# RelE/ParE-family toxin from Ekhidna: an antibody Fv interface, residue by residue

The target is a type II toxin-antitoxin system RelE/ParE family toxin from Ekhidna sp.

Target sequence: MNNYEVEATEAFMNKLLIIIDRIKEDRPTVAKKLRKEILQIVKSLRKMPFRYRQSIYFEDENTRDLIFKGFTIIYEIQNEKVVVFSIVKHQSIP

Starting Fv, heavy chain (HC) and light chain (LC), each numbered sequentially as shown: VH: EVQLVESGGGLVQPGGSLRLSCAASGFTLRDYDMHWVRQAPGKGLEWVAYIAPGEDSTYYADSVKGRFTISADTSKNTAYLQMNSLRAEDTAVYYCARDIDYEEQKAGVGDYFAYWGQGTLVTVSS VL: DIQMTQSPSSLSASVGDRVTITCRASQSIFDFLAWYQQKPGKAPKLLIYSASSLQSGVPSRFSGSRSGTDFTLTISSLQPEDFATYYCQQSFSFPLTFGQGTKVEIK

Here is the predicted structure of the unmutated complex.
Amino acid sequence: MNNYEVEATEAFMNKLLIIIDRIKEDRPTVAKKLRKEILQIVKSLRKMPFRYRQSIYFEDENTRDLIFKGFTIIYEIQNEKVVVFSIVKHQSIP
Amino acid sequence: EVQLVESGGGLVQPGGSLRLSCAASGFTLRDYDMHWVRQAPGKGLEWVAYIAPGEDSTYYADSVKGRFTISADTSKNTAYLQMNSLRAEDTAVYYCARDIDYEEQKAGVGDYFAYWGQGTLVTVSS
Amino acid sequence: DIQMTQSPSSLSASVGDRVTITCRASQSIFDFLAWYQQKPGKAPKLLIYSASSLQSGVPSRFSGSRSGTDFTLTISSLQPEDFATYYCQQSFSFPLTFGQGTKVEIK
Repeated sequence: MNNYEVEATEAFMNKLLIIIDRIKEDRPTVAKKLRKEILQIVKSLRKMPFRYRQSIYFEDENTRDLIFKGFTIIYEIQNEKVVVFSIVKHQSIP
Repeated sequence: EVQLVESGGGLVQPGGSLRLSCAASGFTLRDYDMHWVRQAPGKGLEWVAYIAPGEDSTYYADSVKGRFTISADTSKNTAYLQMNSLRAEDTAVYYCARDIDYEEQKAGVGDYFAYWGQGTLVTVSS
Repeated sequence: DIQMTQSPSSLSASVGDRVTITCRASQSIFDFLAWYQQKPGKAPKLLIYSASSLQSGVPSRFSGSRSGTDFTLTISSLQPEDFATYYCQQSFSFPLTFGQGTKVEIK
């Protein structure tokens, strides 16, 4: 079974924490749950990371979009490594 | 005042079952993450299980997955750990733990165990 | 799973000494790290959360810091009540994991 090494960048975490802090202002328990869910689904990319669609934001076969609860988690697959580098809301503006 | 009191520990044979209780006071259990953490005699701490506030979202350590079930009864302000198919390696003091308040966290939202019960001993022995 | 490796596993020190305990994560956990103190027969006590934030009621001689995946707990001037076992814990992702502990002893 091929297990990829999954790595989250500082850029991804900064974007995630901004999203979480915004939600925390109104619904702190929802924010905490969402952070855990997002990090768990990111960890799941250790197996079969090609199962999600090619990114609509980047013209690269190895860059993929994982859609979860209105967010798009963007990652790149290189060799046996997955680099999760961004998260965006589904084209929503602040 | 926040208090957690575990109960239900005891001696049980391998393959047996036991239900631990964690009675909470001084806060509404439904509003907080709750965890079980165990410590085998003379050993370190091992995280066991998690239950999300107000929901049945749960997660377990691989060592107990499929055998243990964490739950909560908000009407009794009590969390539970149902332990089935017990093994000798499950012998430990079991603690329930509550996270710190969200307002105390300056950056992000993590699971940091600010409140612990006194622990209840589970011995699994022939 | 994220492995947390503490060092040293034990140390001997005198009252007044500066004590440093380290914890290394097997991958980046950013600042999602807590430190606990545990005395024999007692539940653990939270000292530091988010790598460097001091928990309420904890003496200021305790401090935490991060350098990459290396985390440090420092006791600036060891007191008699500080002889205990110390654990780190990552809270970045499930399963939550603890280091194996560092026992701080007299002498």

Structures and outcomes alike are computed: every gain or loss in binding below is a prediction, not a measurement.

## CDR-L1 and an acid in CDR-H3

Round 1 makes the change LC F30W. F30 sits in CDR-L1, where its ring rests against the target's A8, T9, E10 and M13. Tryptophan keeps the aromatic character but is larger. Computed binding goes down a long way, and the running best remains the starting design. The model no longer settles on a trustworthy arrangement of the two proteins, so there are no new contacts to read. The extra bulk may be more than this spot can take.

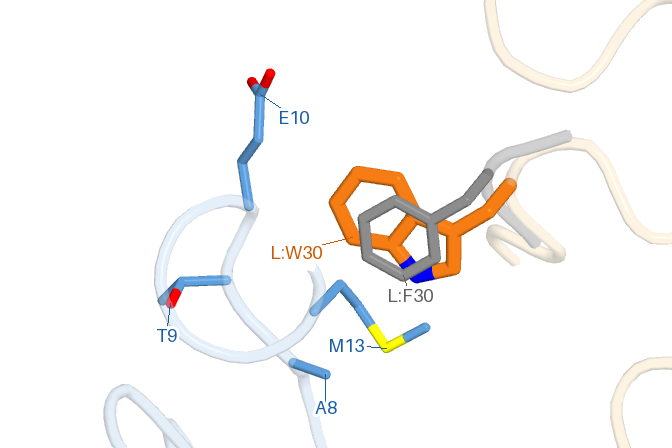
Close-up of LC F30W with the target's A8, T9, E10 and M13; the old side chain is gray, the new one orange and the target's residues blue. These views use one predicted model apiece and draw its polar contacts as dashes; the description keeps to bonds found in a majority of the models.

Round 2 moves to CDR-H3 with HC D111S. D111 forms salt bridges with the target's K32, R35 and K36, and serine is small, polar and uncharged. Computed binding drops sharply, so D111 stays. Here too the predicted complex loses its definition. The likely reason is charge: serine cannot form a salt bridge with any of these basic residues.

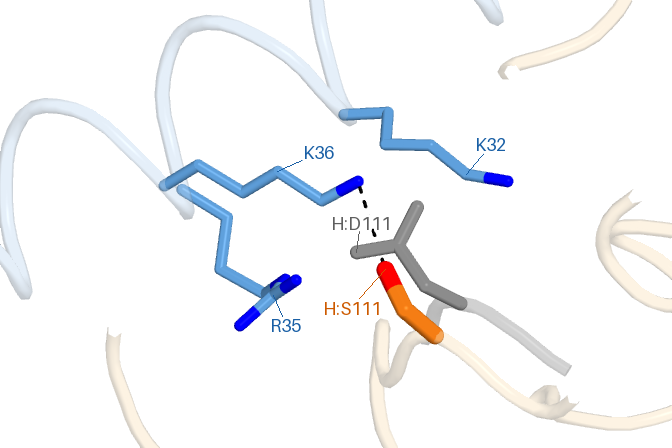
Close-up of HC D111S with the target's K32, R35 and K36.

Round 3 returns to CDR-L1 with LC F30I, again replacing the ring that lies on A8, T9, E10 and M13. Isoleucine is still greasy, but it is branched and not aromatic. The result is another large fall in computed binding, and F30 is kept. No reliable pose comes out of the model. Since isoleucine preserves the hydrophobic character, greasiness alone is probably not enough here, and the flat ring seems to matter.

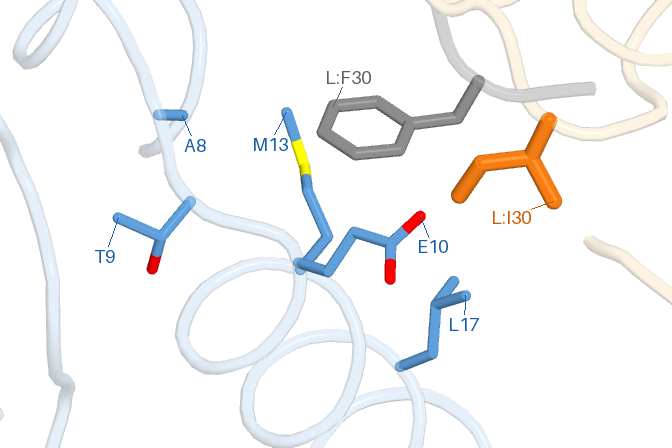
Close-up of LC F30I with the target's A8, T9, E10, M13 and L17.

Round 4 makes the change LC F32G. F32, also in CDR-L1, packs against the target's M13 and R35. Glycine removes the side chain altogether. Computed binding goes down steeply, and the running best is unchanged. The modelled complex again fails to hold together with any confidence. Glycine has nothing to offer M13 or the carbon chain of R35, which is probably the cause, though a more flexible loop could add to it.

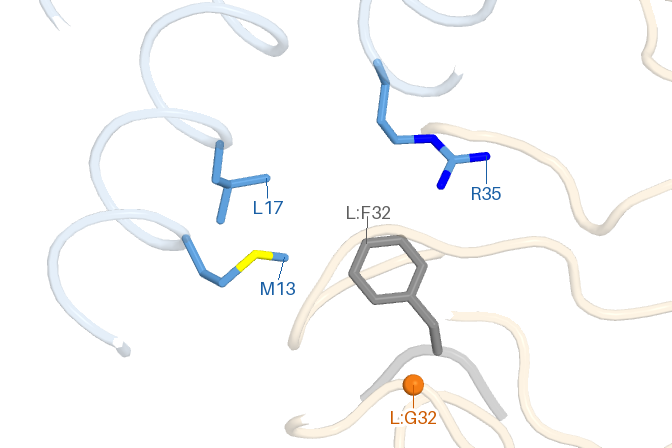
Close-up of LC F32G with the target's M13, L17 and R35.

Round 5 tries a gentler replacement at the same place, LC F32M. The phenylalanine's partners are still M13 and R35, and methionine is a long, flexible, hydrophobic side chain. Even so, computed binding goes down by a large margin, and F32 stays. The model offers no dependable pose from which to read contacts. Methionine retains much of the bulk and the greasiness, so what is missing may be the rigid aromatic ring.

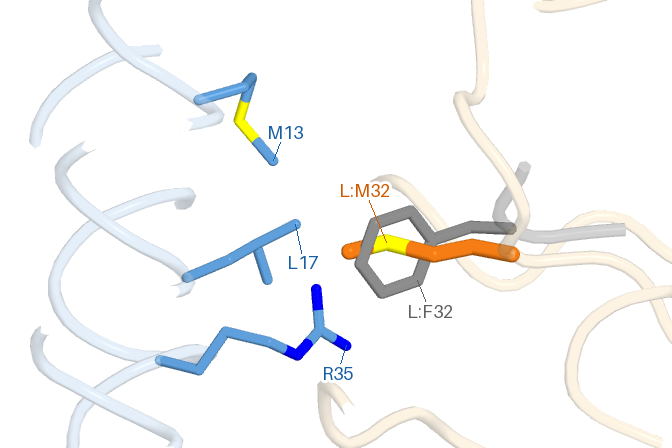
Close-up of LC F32M with the target's M13, L17 and R35.

## The hydrophobic side of CDR-H3

Round 6 makes the change HC V109L. V109 packs on the target's K24 and K32, and its backbone hydrogen-bonds to R35. Leucine is slightly larger and equally greasy. Computed binding goes up, and V109L is carried forward as the new running best. L109 still covers K24 and K32, now reaches I20 and A31 as well, and keeps the backbone bond to R35. The backbone of neighboring G108 also gains a bond to R35. The simplest reading is that the longer side chain buries more hydrophobic surface.

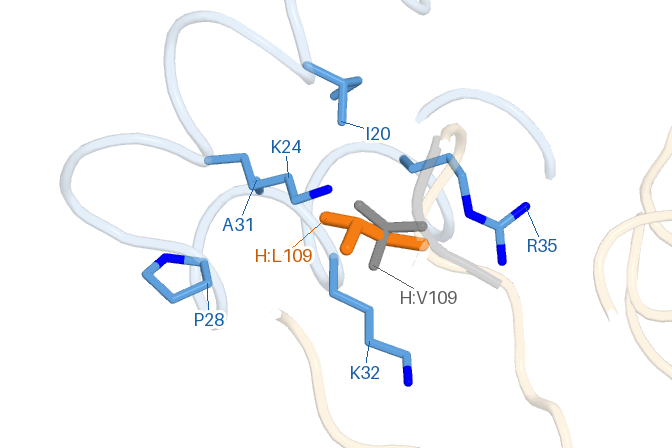
Close-up of HC V109L with the target's I20, K24, P28, A31, K32 and R35.

Round 7, built on that design, makes the change HC Y102L. Y102 packs on the target's P28 and K32. Leucine gives up the ring and the hydroxyl but remains hydrophobic. Computed binding stays about level, so the change is not adopted and Y102 remains. L102 still packs on P28 and K32, while backbone hydrogen bonds from HC G108 to R35 and from LC F94 to Q40 disappear. A greasy side chain of fair size seems to do this job with or without a ring.

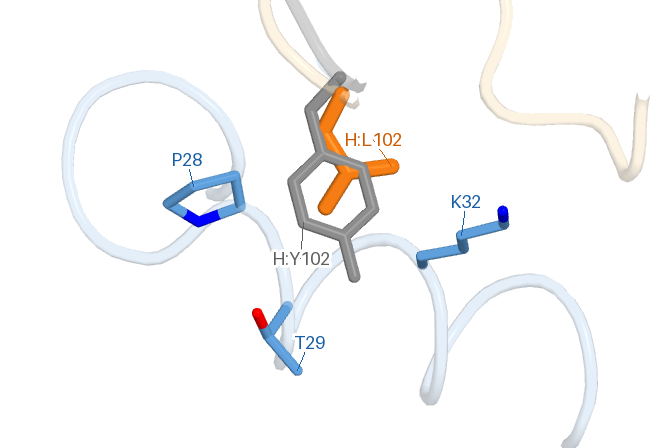
Close-up of HC Y102L with the target's P28, T29 and K32.

## CDR-H1 over the lysines

Round 8 makes the change HC D33W. D33, in CDR-H1, packs on the target's K32 and forms salt bridges with K32 and K36. Tryptophan exchanges that negative charge for a large aromatic surface. Computed binding goes up, and D33W joins V109L in the running best. W33 packs on K32, K33 and K36 and hydrogen-bonds to T29. Nearby, HC E55 now packs on T29 and V30 and makes a backbone bond to K33, while HC P53, D56 and Y59 each lose a contact. A broad aromatic side chain can lie along the greasy stretches of several lysines, which may more than repay the lost charge pairing.

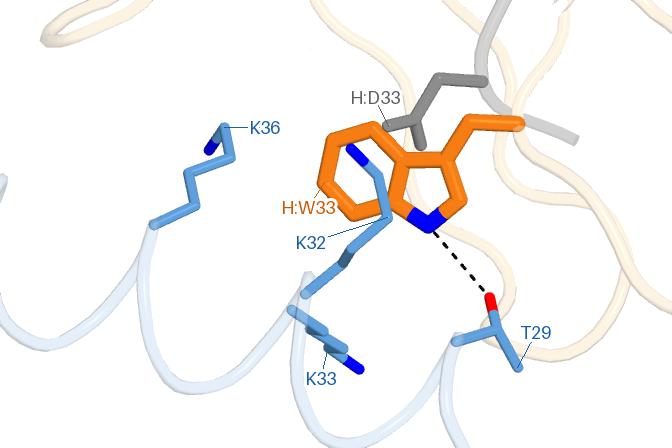
Close-up of HC D33W with the target's T29, K32, K33 and K36.

## Acids and leucine in CDR-H3, and E55 in CDR-H2

Round 9 makes the change HC D99N. D99, in CDR-H3, forms a salt bridge with the target's K32. Asparagine is nearly the same size and still polar, but carries no charge. Computed binding falls heavily, and D99 is retained. The prediction gives no pose worth interpreting. With size almost constant, the lost negative charge is the natural suspect.

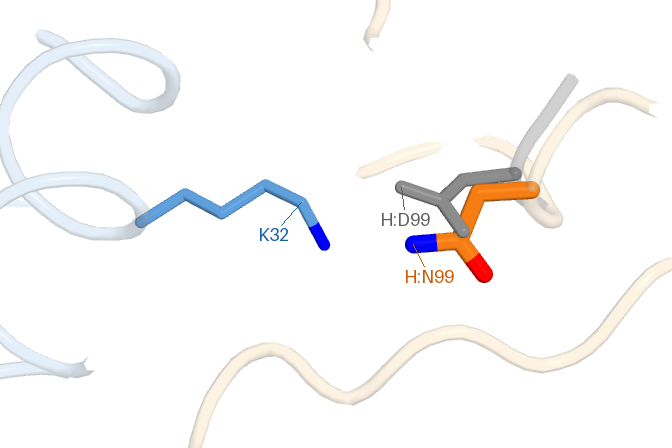
Close-up of HC D99N with the target's K32.

Round 10 revisits the leucine brought in earlier, with HC L109S. L109 now packs on the target's I20, K24, P28, A31 and K32, and its backbone bonds to R35. Serine is shorter and polar. Computed binding goes down, though not as drastically as in the previous round, and L109 stays. S109 packs only on K32 and keeps the backbone bond to R35. HC D111 also loses its salt bridge with R35, and HC Y59 its packing on K36. Serine is probably too small and too polar to cover the greasy surface that leucine reaches.

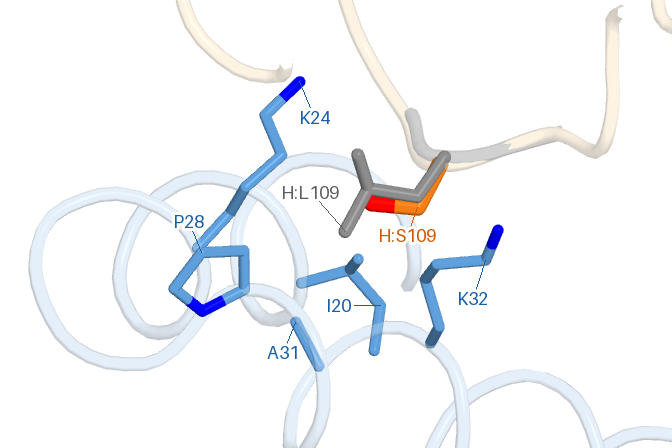
Close-up of HC L109S with the target's I20, K24, P28, A31 and K32.

Round 11 makes the change HC E55Y in CDR-H2. E55 packs on the target's T29, V30 and K33, and its backbone hydrogen-bonds to K33. Tyrosine is bulkier, aromatic and uncharged. Computed binding goes down greatly, and E55 remains. Y55 has no lasting contact with the target. HC P53, D56 and D111 pick up contacts with T29, K33 and K36 respectively, but HC Y50 and Y59 both lose their packing on K36. Tyrosine differs in both bulk and charge, so this change alone cannot say which one matters.

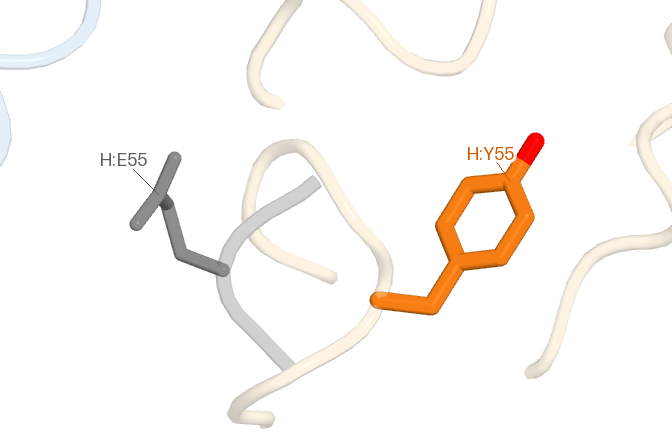
Close-up of HC E55Y, with the old binder laid onto the new pose; no target residue is close enough to be drawn.

Round 12 goes back to the salt bridge between HC D99 and the target's K32, this time with HC D99R. Arginine is much longer and positively charged. Computed binding plunges, and the running best keeps D99. The model cannot place the variant convincingly. Arginine would set one positive charge against another, which fits with the need for an acid at this position.

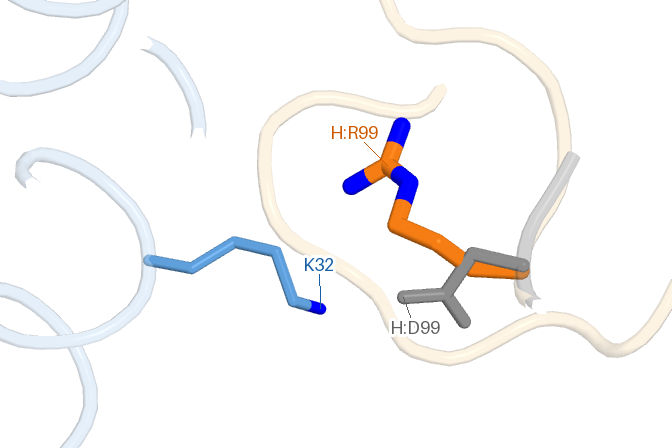
Close-up of HC D99R, the variant laid onto the earlier design's pose, with the target's K32.

## CDR-L1 and CDR-H1 revisited

Round 13 makes the change LC F30E, putting an acid where the phenylalanine packs on the target's A8, T9, E10 and M13. Computed binding goes down severely, and F30 stays. Once more, no credible complex emerges. Glutamate loses the aromatic surface and would bring a negative charge close to E10, which is itself negative. Either could be responsible.

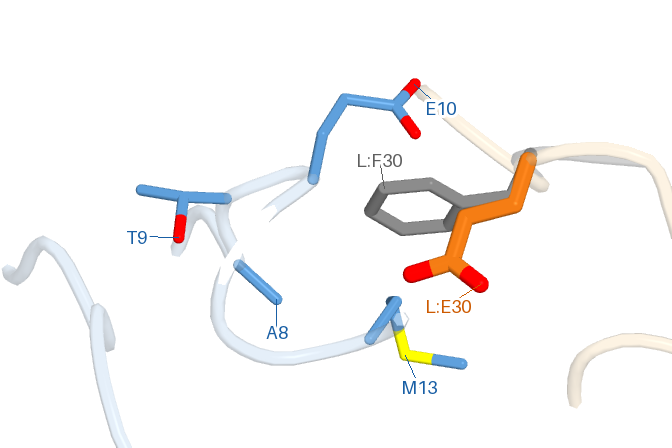
Close-up of LC F30E, the variant laid onto the earlier design's pose, with the target's A8, T9, E10 and M13.

Round 14 tests the new tryptophan in CDR-H1 with HC W33A. W33 hydrogen-bonds to the target's T29 and packs on K32, K33 and K36. Alanine leaves only a methyl group. Computed binding goes down by a wide margin, so W33 is kept. A33 still packs on K32, but the contacts with T29, K33 and K36 are gone. HC D111 gains a salt bridge with K36 and the backbone of LC F94 a bond to K43, and these evidently don't make up the difference. The loss of the large aromatic surface is the likeliest cause.

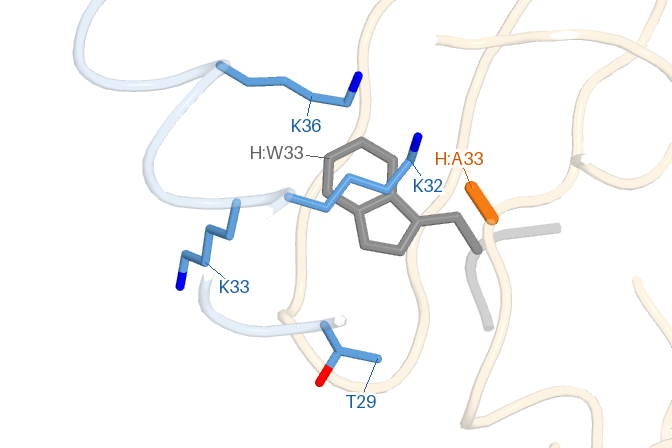
Close-up of HC W33A with the target's T29, K32, K33 and K36.

## Along the CDR-H3 loop

Round 15 makes the change HC Q105D. Q105 meets the target through its backbone, which hydrogen-bonds to K24. Aspartate is shorter and adds a negative charge. Computed binding is essentially unchanged, and the running best keeps Q105. D105 makes the same backbone bond to K24, and the backbone bonds of HC G108 and L109 rearrange slightly. As the contact doesn't depend on the side chain, it makes sense that swapping the side chain matters little.

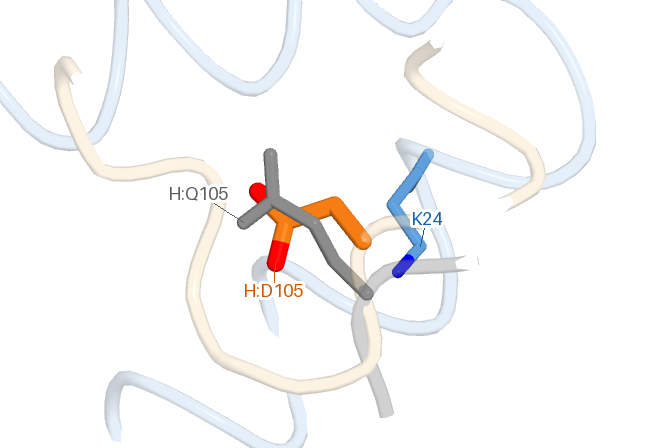
Close-up of HC Q105D with the target's K24.

Round 16 makes the change HC Y102A. Y102 packs on the target's P28 and K32, and alanine is far smaller. Computed binding goes down, and Y102 stays. A102 touches P28 but no longer K32, and the backbone bond from HC G110 to K32 is lost as well. Alanine is probably too short to cover both residues, something leucine managed here.

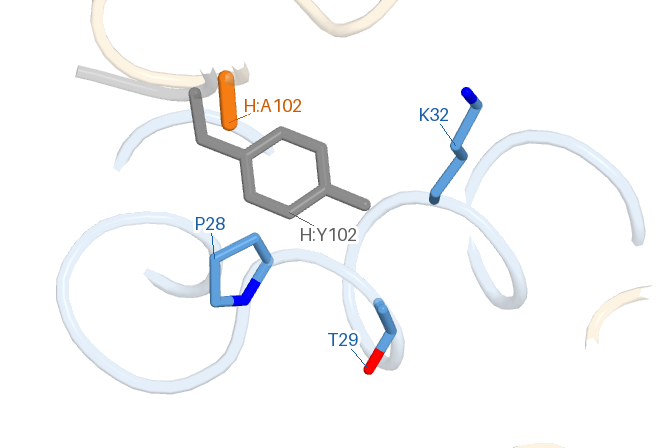
Close-up of HC Y102A with the target's P28, T29 and K32.

Round 17 makes the change HC L109W. L109 packs on the target's I20, K24, P28, A31 and K32, with its backbone bonded to R35. Tryptophan is also hydrophobic, but much larger. Computed binding goes down, and L109 is kept. W109 packs on L17 and R35 instead, giving up leucine's partners and the backbone bond. It is probably too big to sit where leucine does.

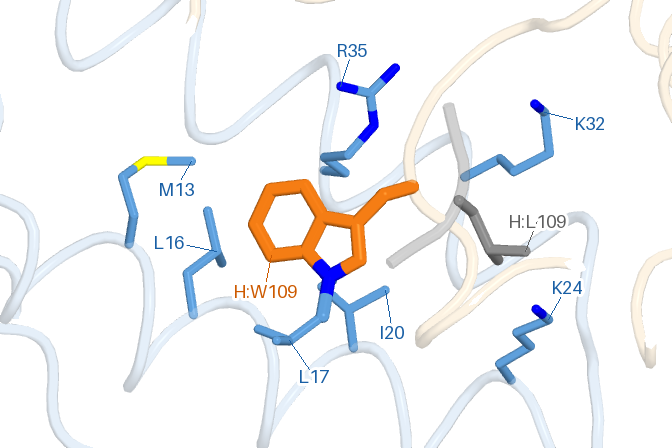
Close-up of HC L109W with the target's M13, L16, L17, I20, K24, K32 and R35.

The overall best is therefore the design from round 8, which carries HC V109L + D33W. Its computed binding is far above that of the starting Fv, and its predicted interface is held with moderate confidence.

Final Fv: VH: EVQLVESGGGLVQPGGSLRLSCAASGFTLRDYWMHWVRQAPGKGLEWVAYIAPGEDSTYYADSVKGRFTISADTSKNTAYLQMNSLRAEDTAVYYCARDIDYEEQKAGLGDYFAYWGQGTLVTVSS VL: DIQMTQSPSSLSASVGDRVTITCRASQSIFDFLAWYQQKPGKAPKLLIYSASSLQSGVPSRFSGSRSGTDFTLTISSLQPEDFATYYCQQSFSFPLTFGQGTKVEIK

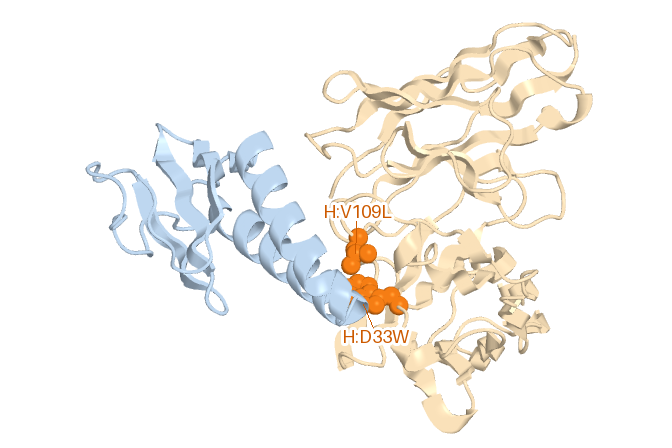
The whole final complex, with the target pale blue, the binder pale orange, and the side chains that differ from the start shown as orange spheres.

## What this target wants from a binder

The predictions favor a binder that answers a basic, lysine-rich helical surface with both acids and hydrophobic side chains, each in its own place.

In CDR-H3, D99 and D111 face K32 and its basic neighbors. Position 99 appears to need a negative charge, since neither a neutral nor a positive replacement is tolerated; at 111 only serine was tried, and it points the same way. Yet an acid is not the best answer beside every lysine: at HC 33, tryptophan is predicted to do better than aspartate and much better than alanine.

HC 109 favors a mid-sized greasy side chain. Leucine outperforms valine, serine and tryptophan, so both polarity and excess bulk are best avoided. HC 102 needs reach more than a ring, as leucine matches tyrosine and alanine falls short. HC 105 works through its backbone and tolerates a change of side chain. HC E55 is best left alone, or at least not made tyrosine.

In CDR-L1, F30 and F32 should stay phenylalanine on present evidence: every replacement tried at either one costs the model its pose. LC F92 and F94 and HC Y50 also touch the target, but they were never varied, so their importance remains open.